# Reshaping a nanobody against a fucosidase C-terminal domain

The target is an alpha-L-fucosidase C-terminal domain-containing protein from Pricia antarctica, possibly just one domain of it: MKFHFKQGESVRYTKKKDSPSIYAVSLERPKGTMVLDHIQPTEDSQIFMLGYDQPLSYQFTEKKGLVIDITEEVLNTVGESYAYAFKIKGYERN

The starting binder is a 121-residue nanobody: EVQLVESGGGLVQPGGSLRLSCAASGSTPPFVLNAWYRQAPGKGRELVAGILGDYDTKYADSVKGRFTISRDNAKNTLYLQMNSLRPEDTAVYYCAFFVIDFGDFRLETYWGQGTLVTVSS

The predicted pose of the binder on its target:
């Protein structure tokens, strides 16, 4: 697996060639939010967490980056894991 | 399907060394994380060391400078070199391989059976 870039010690980003999607993999369980500071969603972006089949709510600002809301329902559905993955359909690199 | 076989555990005196091996067999897709975890009696399983993707490594603070994770891709084997062992390193050590199937967007997790490391005088 080749990671394109990283965010701190626990988050890594990867993408397939010619894909409109980028993936972020976290080794830490999110607590209410997940912040991704290397990408910006496009206007029609959809964001998914592995194990949950509905798009997640999010906000983007230049100061905070991409802030993904992760409710208790989402975390309970995904369950305990050792790696947590997000799919961002529609993004731009910051 | 991937099968993991761990070896190298045993009894060692404080200050000693052990090298754990984890041989992977079967179809080996690109792993997101190749890692060693450990579980001491009455405690949860904790990350000891990991290789993220091809080369990026992470260590628990309690083992930094003493343990070294490495991988031999030709042998499909993950290693943990453990030096300067302490009684608190006593645990069952598990190797774990994590794969993301980006087509189905699924996390597949493979665990070995565990190998016991006992550090005692």

The site combines hydrophobic target residues, including Y23, V25, L27, L50 and Y82, with the basic K6, R12 and K87. The nanobody meets it with all three CDR loops and part of its framework. Numbering is sequential along each chain, not by an antibody scheme.

All structures and binding effects here come from computational prediction, not from laboratory measurement. Each design is compared with its parent, the best design so far.

## F31->Y

Does a hydroxyl on this CDR1 ring matter?

Prediction: The replacement is tolerated, with no gain, so the parent stays. Either ring only grazes target M1.

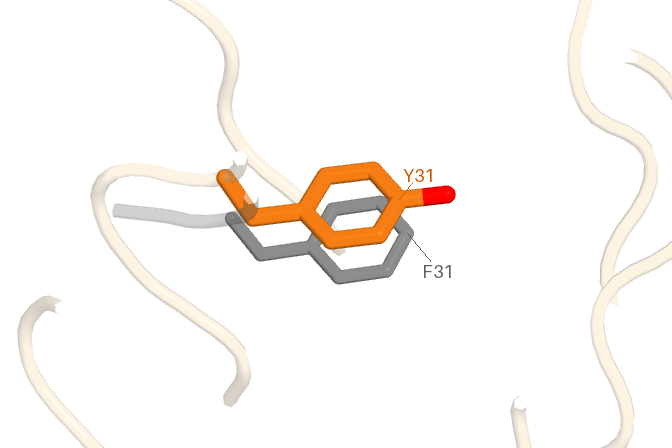
F31->Y, with no target residue near enough to draw; close-ups show old side chains in gray, new ones in orange and target residues in blue. Dashes in these pictures mark polar contacts in a single prediction; a bond that most other predictions lack is treated as absent in the text.

## P30->L + F105->L

What does leucine do in CDR1 and CDR3?

Prediction: The design ranks level with the parent, which remains. Binder position 30 loses target M1. Binder L105 covers less surface than phenylalanine but forms a backbone hydrogen bond with target G51, which may compensate.

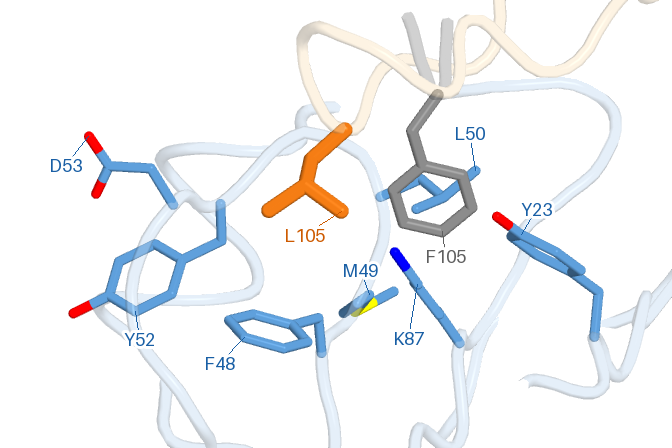
F105->L amid target residues including Y23, F48, L50 and K87.

## P30->L + F98->W

How does the same leucine fare alongside a larger ring in CDR3?

Prediction: This pair ranks worse and yields no reliable pose. In the parent, binder F98 rests on target Y82. Since P30->L was tolerated in another pairing, tryptophan's bulk is the likelier problem.

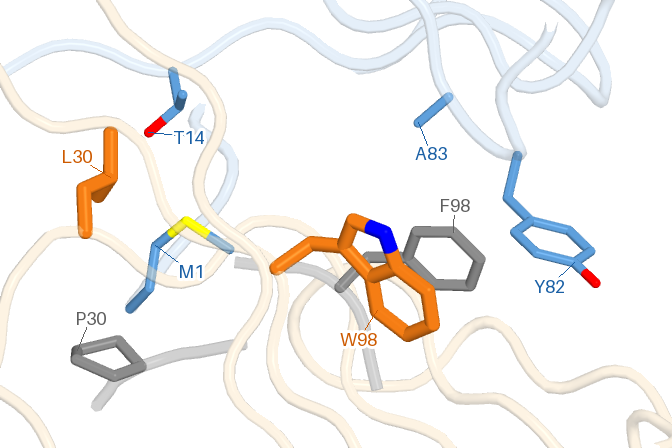
P30->L + F98->W with target M1, T14, Y82 and A83.

## D104->R

What follows from reversing a charge in CDR3?

Prediction: Predicted affinity rises sharply, and this design becomes the parent. Neither side chain touches the target consistently. Nearby, binder F98 gains target A83, and binder I100 moves from target V25 to Y23 and L50. Those shifts also accompanied F31->Y without benefit, so the contacts leave the gain unexplained.

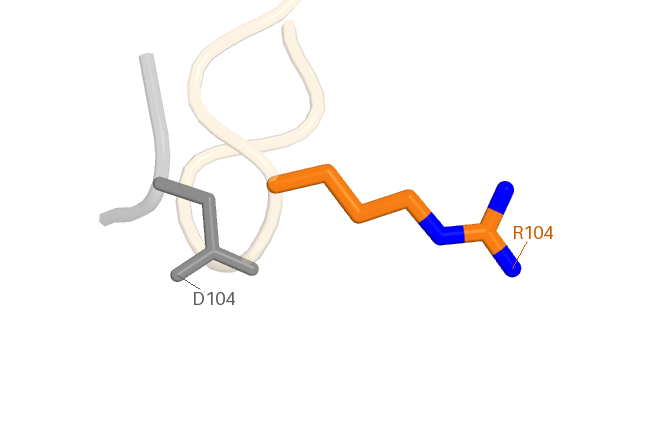
D104->R, with the old binder overlaid on the new pose and no target residue near enough to draw.

## D56->E + L107->W

How do larger side chains suit these CDR2 and CDR3 positions?

Prediction: They are predicted to be very damaging. Binder position 56 loses its salt bridge to target R12. Binder W107 trades target Y84 and A85 for L50, and the pose shifts. Either replacement could be responsible.

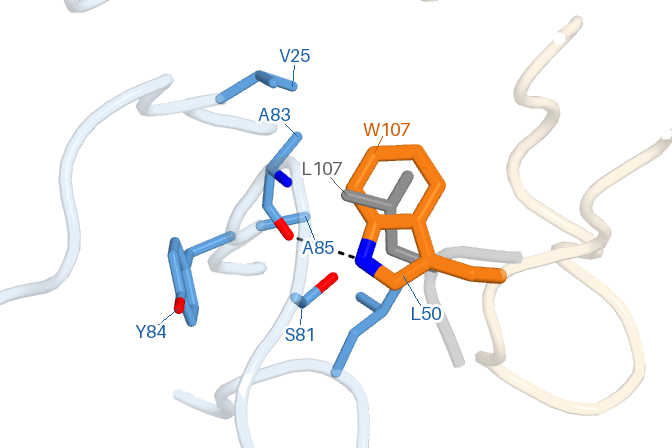
L107->W near target L50, A83, Y84 and A85.

## F98->Q

What if an amide takes the place of this CDR3 ring?

Prediction: Predicted affinity falls steeply. Binder F98 lies against target Y82 and A83, whereas glutamine keeps only A83. A flexible polar chain probably fills this hydrophobic spot less well than a compact ring.

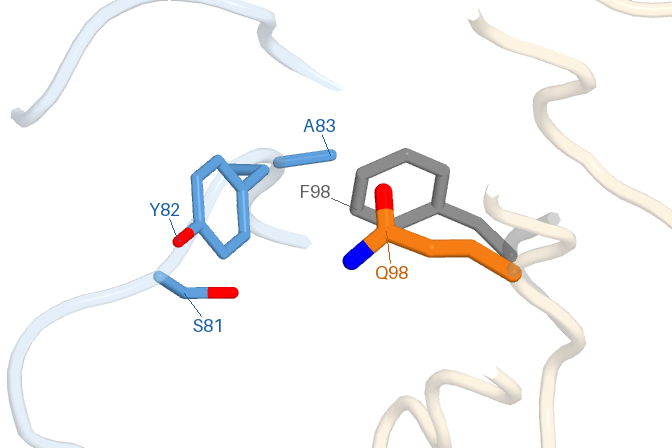
F98->Q beside target S81, Y82 and A83.

## K58->R + F105->H

What do arginine in CDR2 and histidine in CDR3 change?

Prediction: The design is inferior by the score. Binder R58 still hydrogen-bonds to the backbone of target E9 but lacks lysine's salt bridge to it. Binder H105 keeps target F48 and L50 while releasing Y52 and K87. Both losses may contribute.

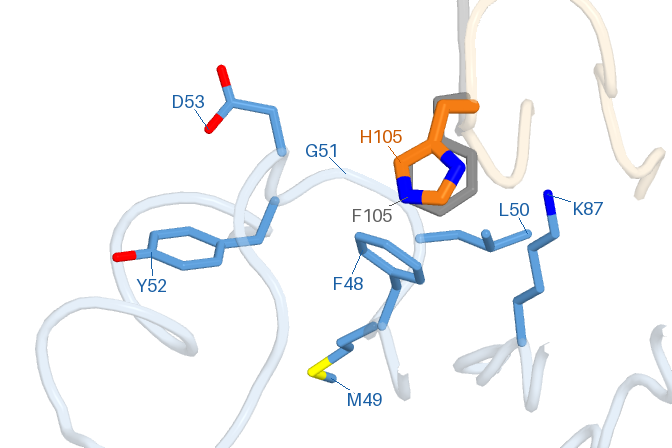
F105->H near target F48, L50, G51, Y52 and K87.

## F102->V

How much does side-chain size matter here in CDR3?

Prediction: The rank holds steady, and the parent is kept. Binder F102 touches target M1, K16 and Y23, while valine merely brushes Y23. That packing seems dispensable in this pose.

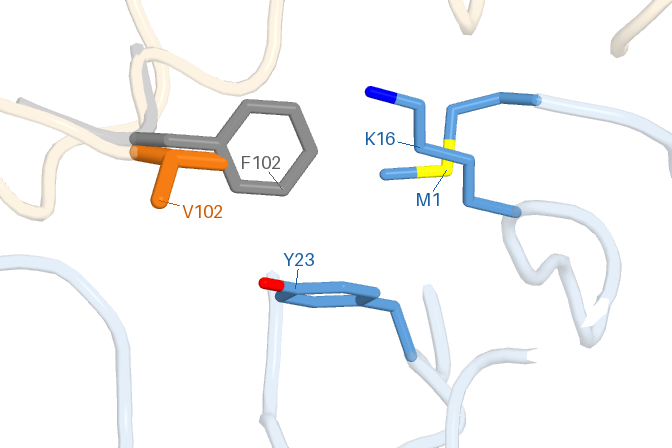
F102->V with target M1, K16 and Y23.

## F102->P + F105->I + L107->V

How does CDR3 respond to proline and beta-branched residues?

Prediction: The design ranks far worse, with no dependable pose. The parent uses these positions to reach target Y23, L50 and A85, among others. The new residues restrict the backbone and may distort the loop.

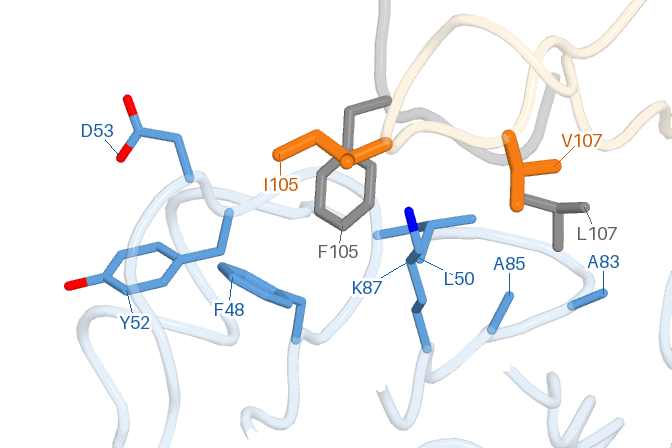
F105->I + L107->V near target F48, L50, A83, A85 and K87.

## I100->P + F102->L + L107->I

What about proline earlier in CDR3, with other hydrophobic replacements?

Prediction: Predicted affinity drops heavily, and the pose is uncertain. In the parent, binder I100 sits against target Y23 and L50. Proline could disrupt that stretch, but its effect cannot be separated from the others.

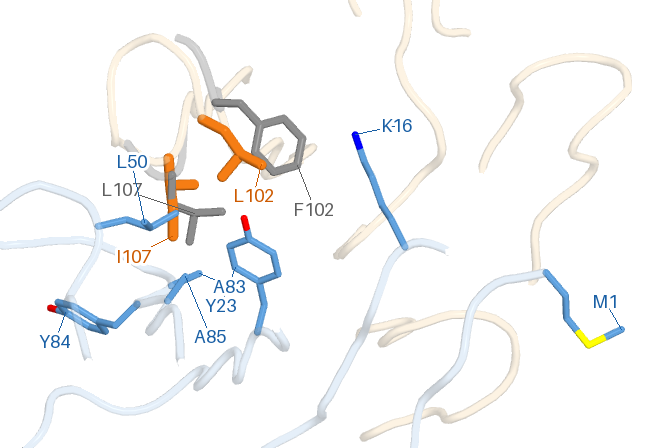
F102->L + L107->I near target K16, Y23, A83, Y84 and A85.

## D56->S + F105->W + L107->N

How do small polar residues combine with tryptophan?

Prediction: The combination ranks worse. Binder S56 turns the salt bridge with target R12 into a hydrogen bond. In a shifted pose, binder W105 spreads from target Y23 to K87, while binder N107 leaves target A83, Y84 and A85. Broad packing evidently does not guarantee a better design.

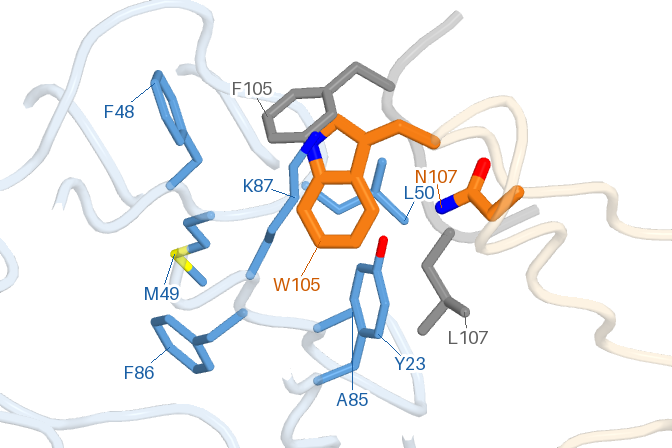
F105->W + L107->N near target Y23, F48, L50, A85 and K87.

## V32->G + I100->V + F105->D

What happens with smaller side chains and an acid at position 105?

Prediction: The set is predicted to be advantageous and becomes the parent. The pose shifts, and binder D105 hydrogen-bonds to target Y23 and forms a salt bridge with K87. Binder V100 meets target T14 and Y23. Binder position 32 gives up target F3 and V25, while neighboring L33 gains target R12 and V25. The charge pairing plausibly helps, though no replacement is tested alone.

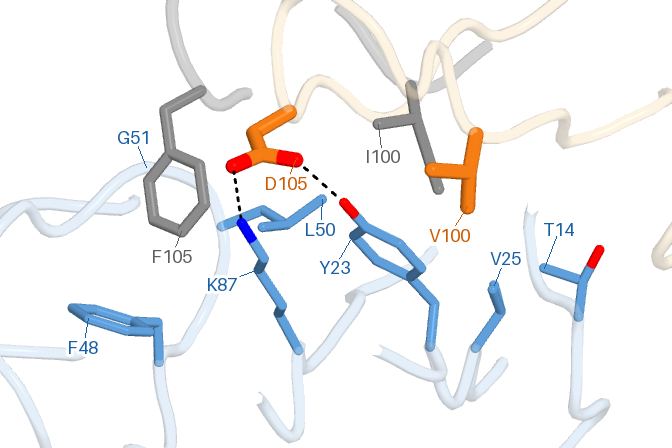
I100->V + F105->D with target T14, Y23, V25 and K87.

## F31->D + T109->S

What do an acid in CDR1 and a serine in CDR3 bring?

Prediction: The design is superior by the score, so both replacements carry forward. Where phenylalanine only skimmed target R12, binder D31 makes a backbone hydrogen bond to R12 and a hydrogen bond to target T14. Binder D56 also gains a salt bridge to target K6. Binder position 109 has no stable contact before or after, making D31 the likelier contributor.

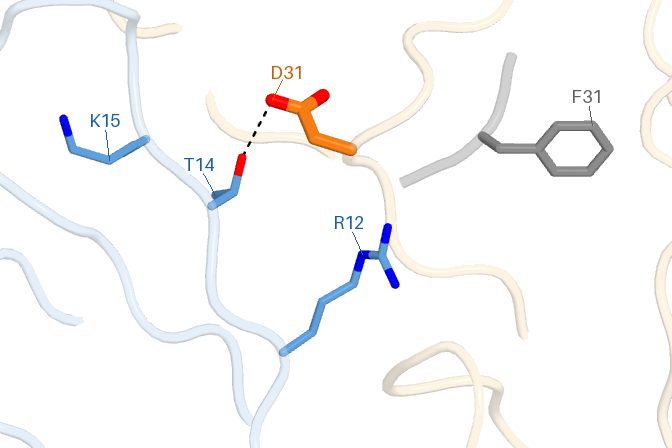
F31->D near target R12, T14 and K15, with the old binder overlaid on the new pose.

## D31->Y + L33->T + F102->V

How does a reworked CDR1 fare with valine at 102?

Prediction: It ranks much worse. Binder Y31 loses the hydrogen bonds to target R12 and T14, and binder T33 no longer reaches R12. Binder V102 retains only target Y23. Backbone bonds from binder G32 and L52 to target R12 also vanish, suggesting that this edge of the interface loosens.

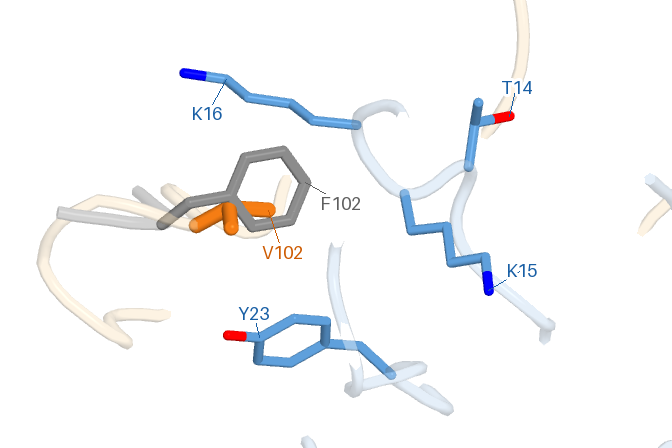
F102->V beside target T14, K15, K16 and Y23.

## L33->M + V100->W + D105->E

What comes of lengthening side chains across the interface?

Prediction: The design is markedly inferior by the score. Binder M33 keeps leucine's partners, and binder E105 still pairs with target K87. Binder W100 reaches further, to target V25, L50 and A85, but binder D31 loses target T14. The large ring may push neighboring contacts out of place.

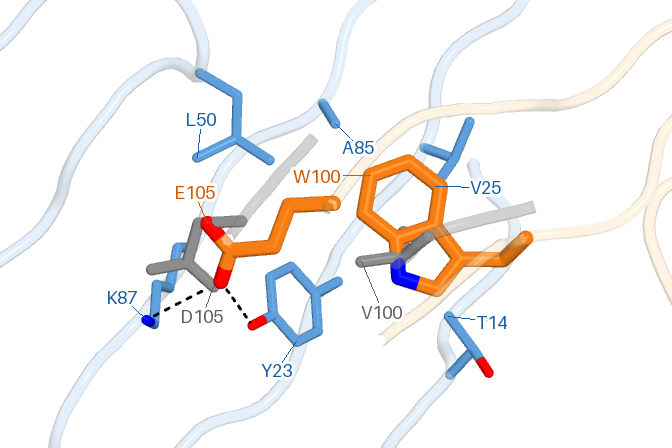
V100->W + D105->E near target T14, Y23, V25, L50 and K87.

## D31->S + G50->Q

How do serine in CDR1 and glutamine in CDR2 affect the fit?

Prediction: Predicted affinity falls a long way. Binder Q50 adds a hydrogen bond to target R12 and presses on L27, which glycine only grazed. However, binder S31 loses target R12 and T14, and binder Y37 loses its hydrogen bond to target Y82. Losing the acid, crowding at position 50, or both could explain this.

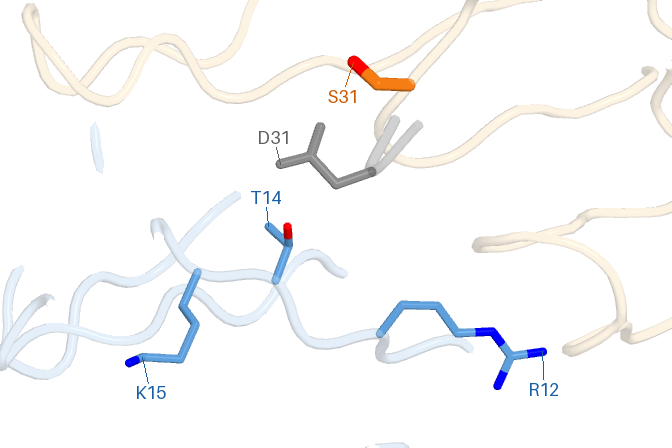
D31->S near target R12, T14 and K15.

## Y55->L + F98->H + D105->E

What is the effect of leucine in CDR2 with histidine and glutamate in CDR3?

Prediction: The set is tolerated without improvement, so the parent stays. Binder position 55 makes no lasting contact either way, and binder E105 preserves the bonds to target Y23 and K87. Binder H98 keeps only target A83, as glutamine did in an earlier parent, so a compact ring may matter more than touching target Y82.

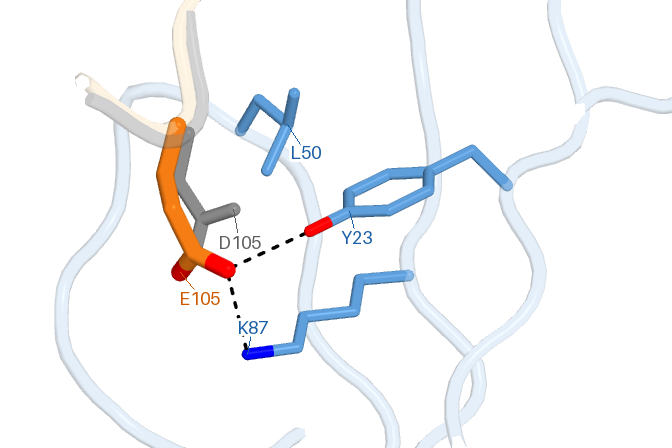
D105->E with target Y23, L50 and K87.

## What this target wants

The best design ranks far better than the start and has a confidently predicted interface. It carries F31->D + V32->G + I100->V + D104->R + F105->D + T109->S: EVQLVESGGGLVQPGGSLRLSCAASGSTPPDGLNAWYRQAPGKGRELVAGILGDYDTKYADSVKGRFTISRDNAKNTLYLQMNSLRPEDTAVYYCAFFVVDFGRDRLESYWGQGTLVTVSS

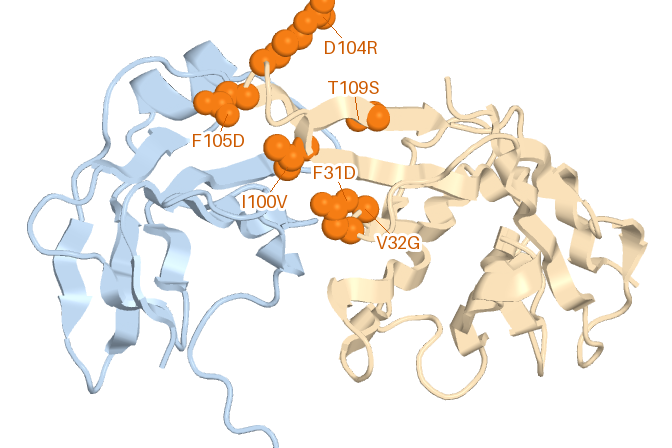
The final complex, with the target in pale blue, the binder in pale orange and side chains that differ from the start as orange spheres.

The predictions favor a hydrophobic center bordered by polar contacts. Binder L33, F98, V100 and L107 cover target Y23, V25, L27 and A83 through A85, while framework Y37, R45 and W111 meet target Y82. Moderately sized side chains suit this center, with a compact ring at binder position 98.

At the border, the predictions favor aspartate at binder position 31 for target R12 and T14, and an acid at 105 for target Y23 and K87. Binder G32 and L52 make backbone hydrogen bonds to target R12, and binder D56 and K58 pair with target K6 and E28. Arginine at binder position 104 brings a large predicted gain despite lacking a steady contact.

The predictions argue against glutamine at binder position 98. More tentatively, because these changes come in combinations, they disfavor tryptophan at 98 or 100, proline at 100 or 102, and replacing D31, D56 or L107.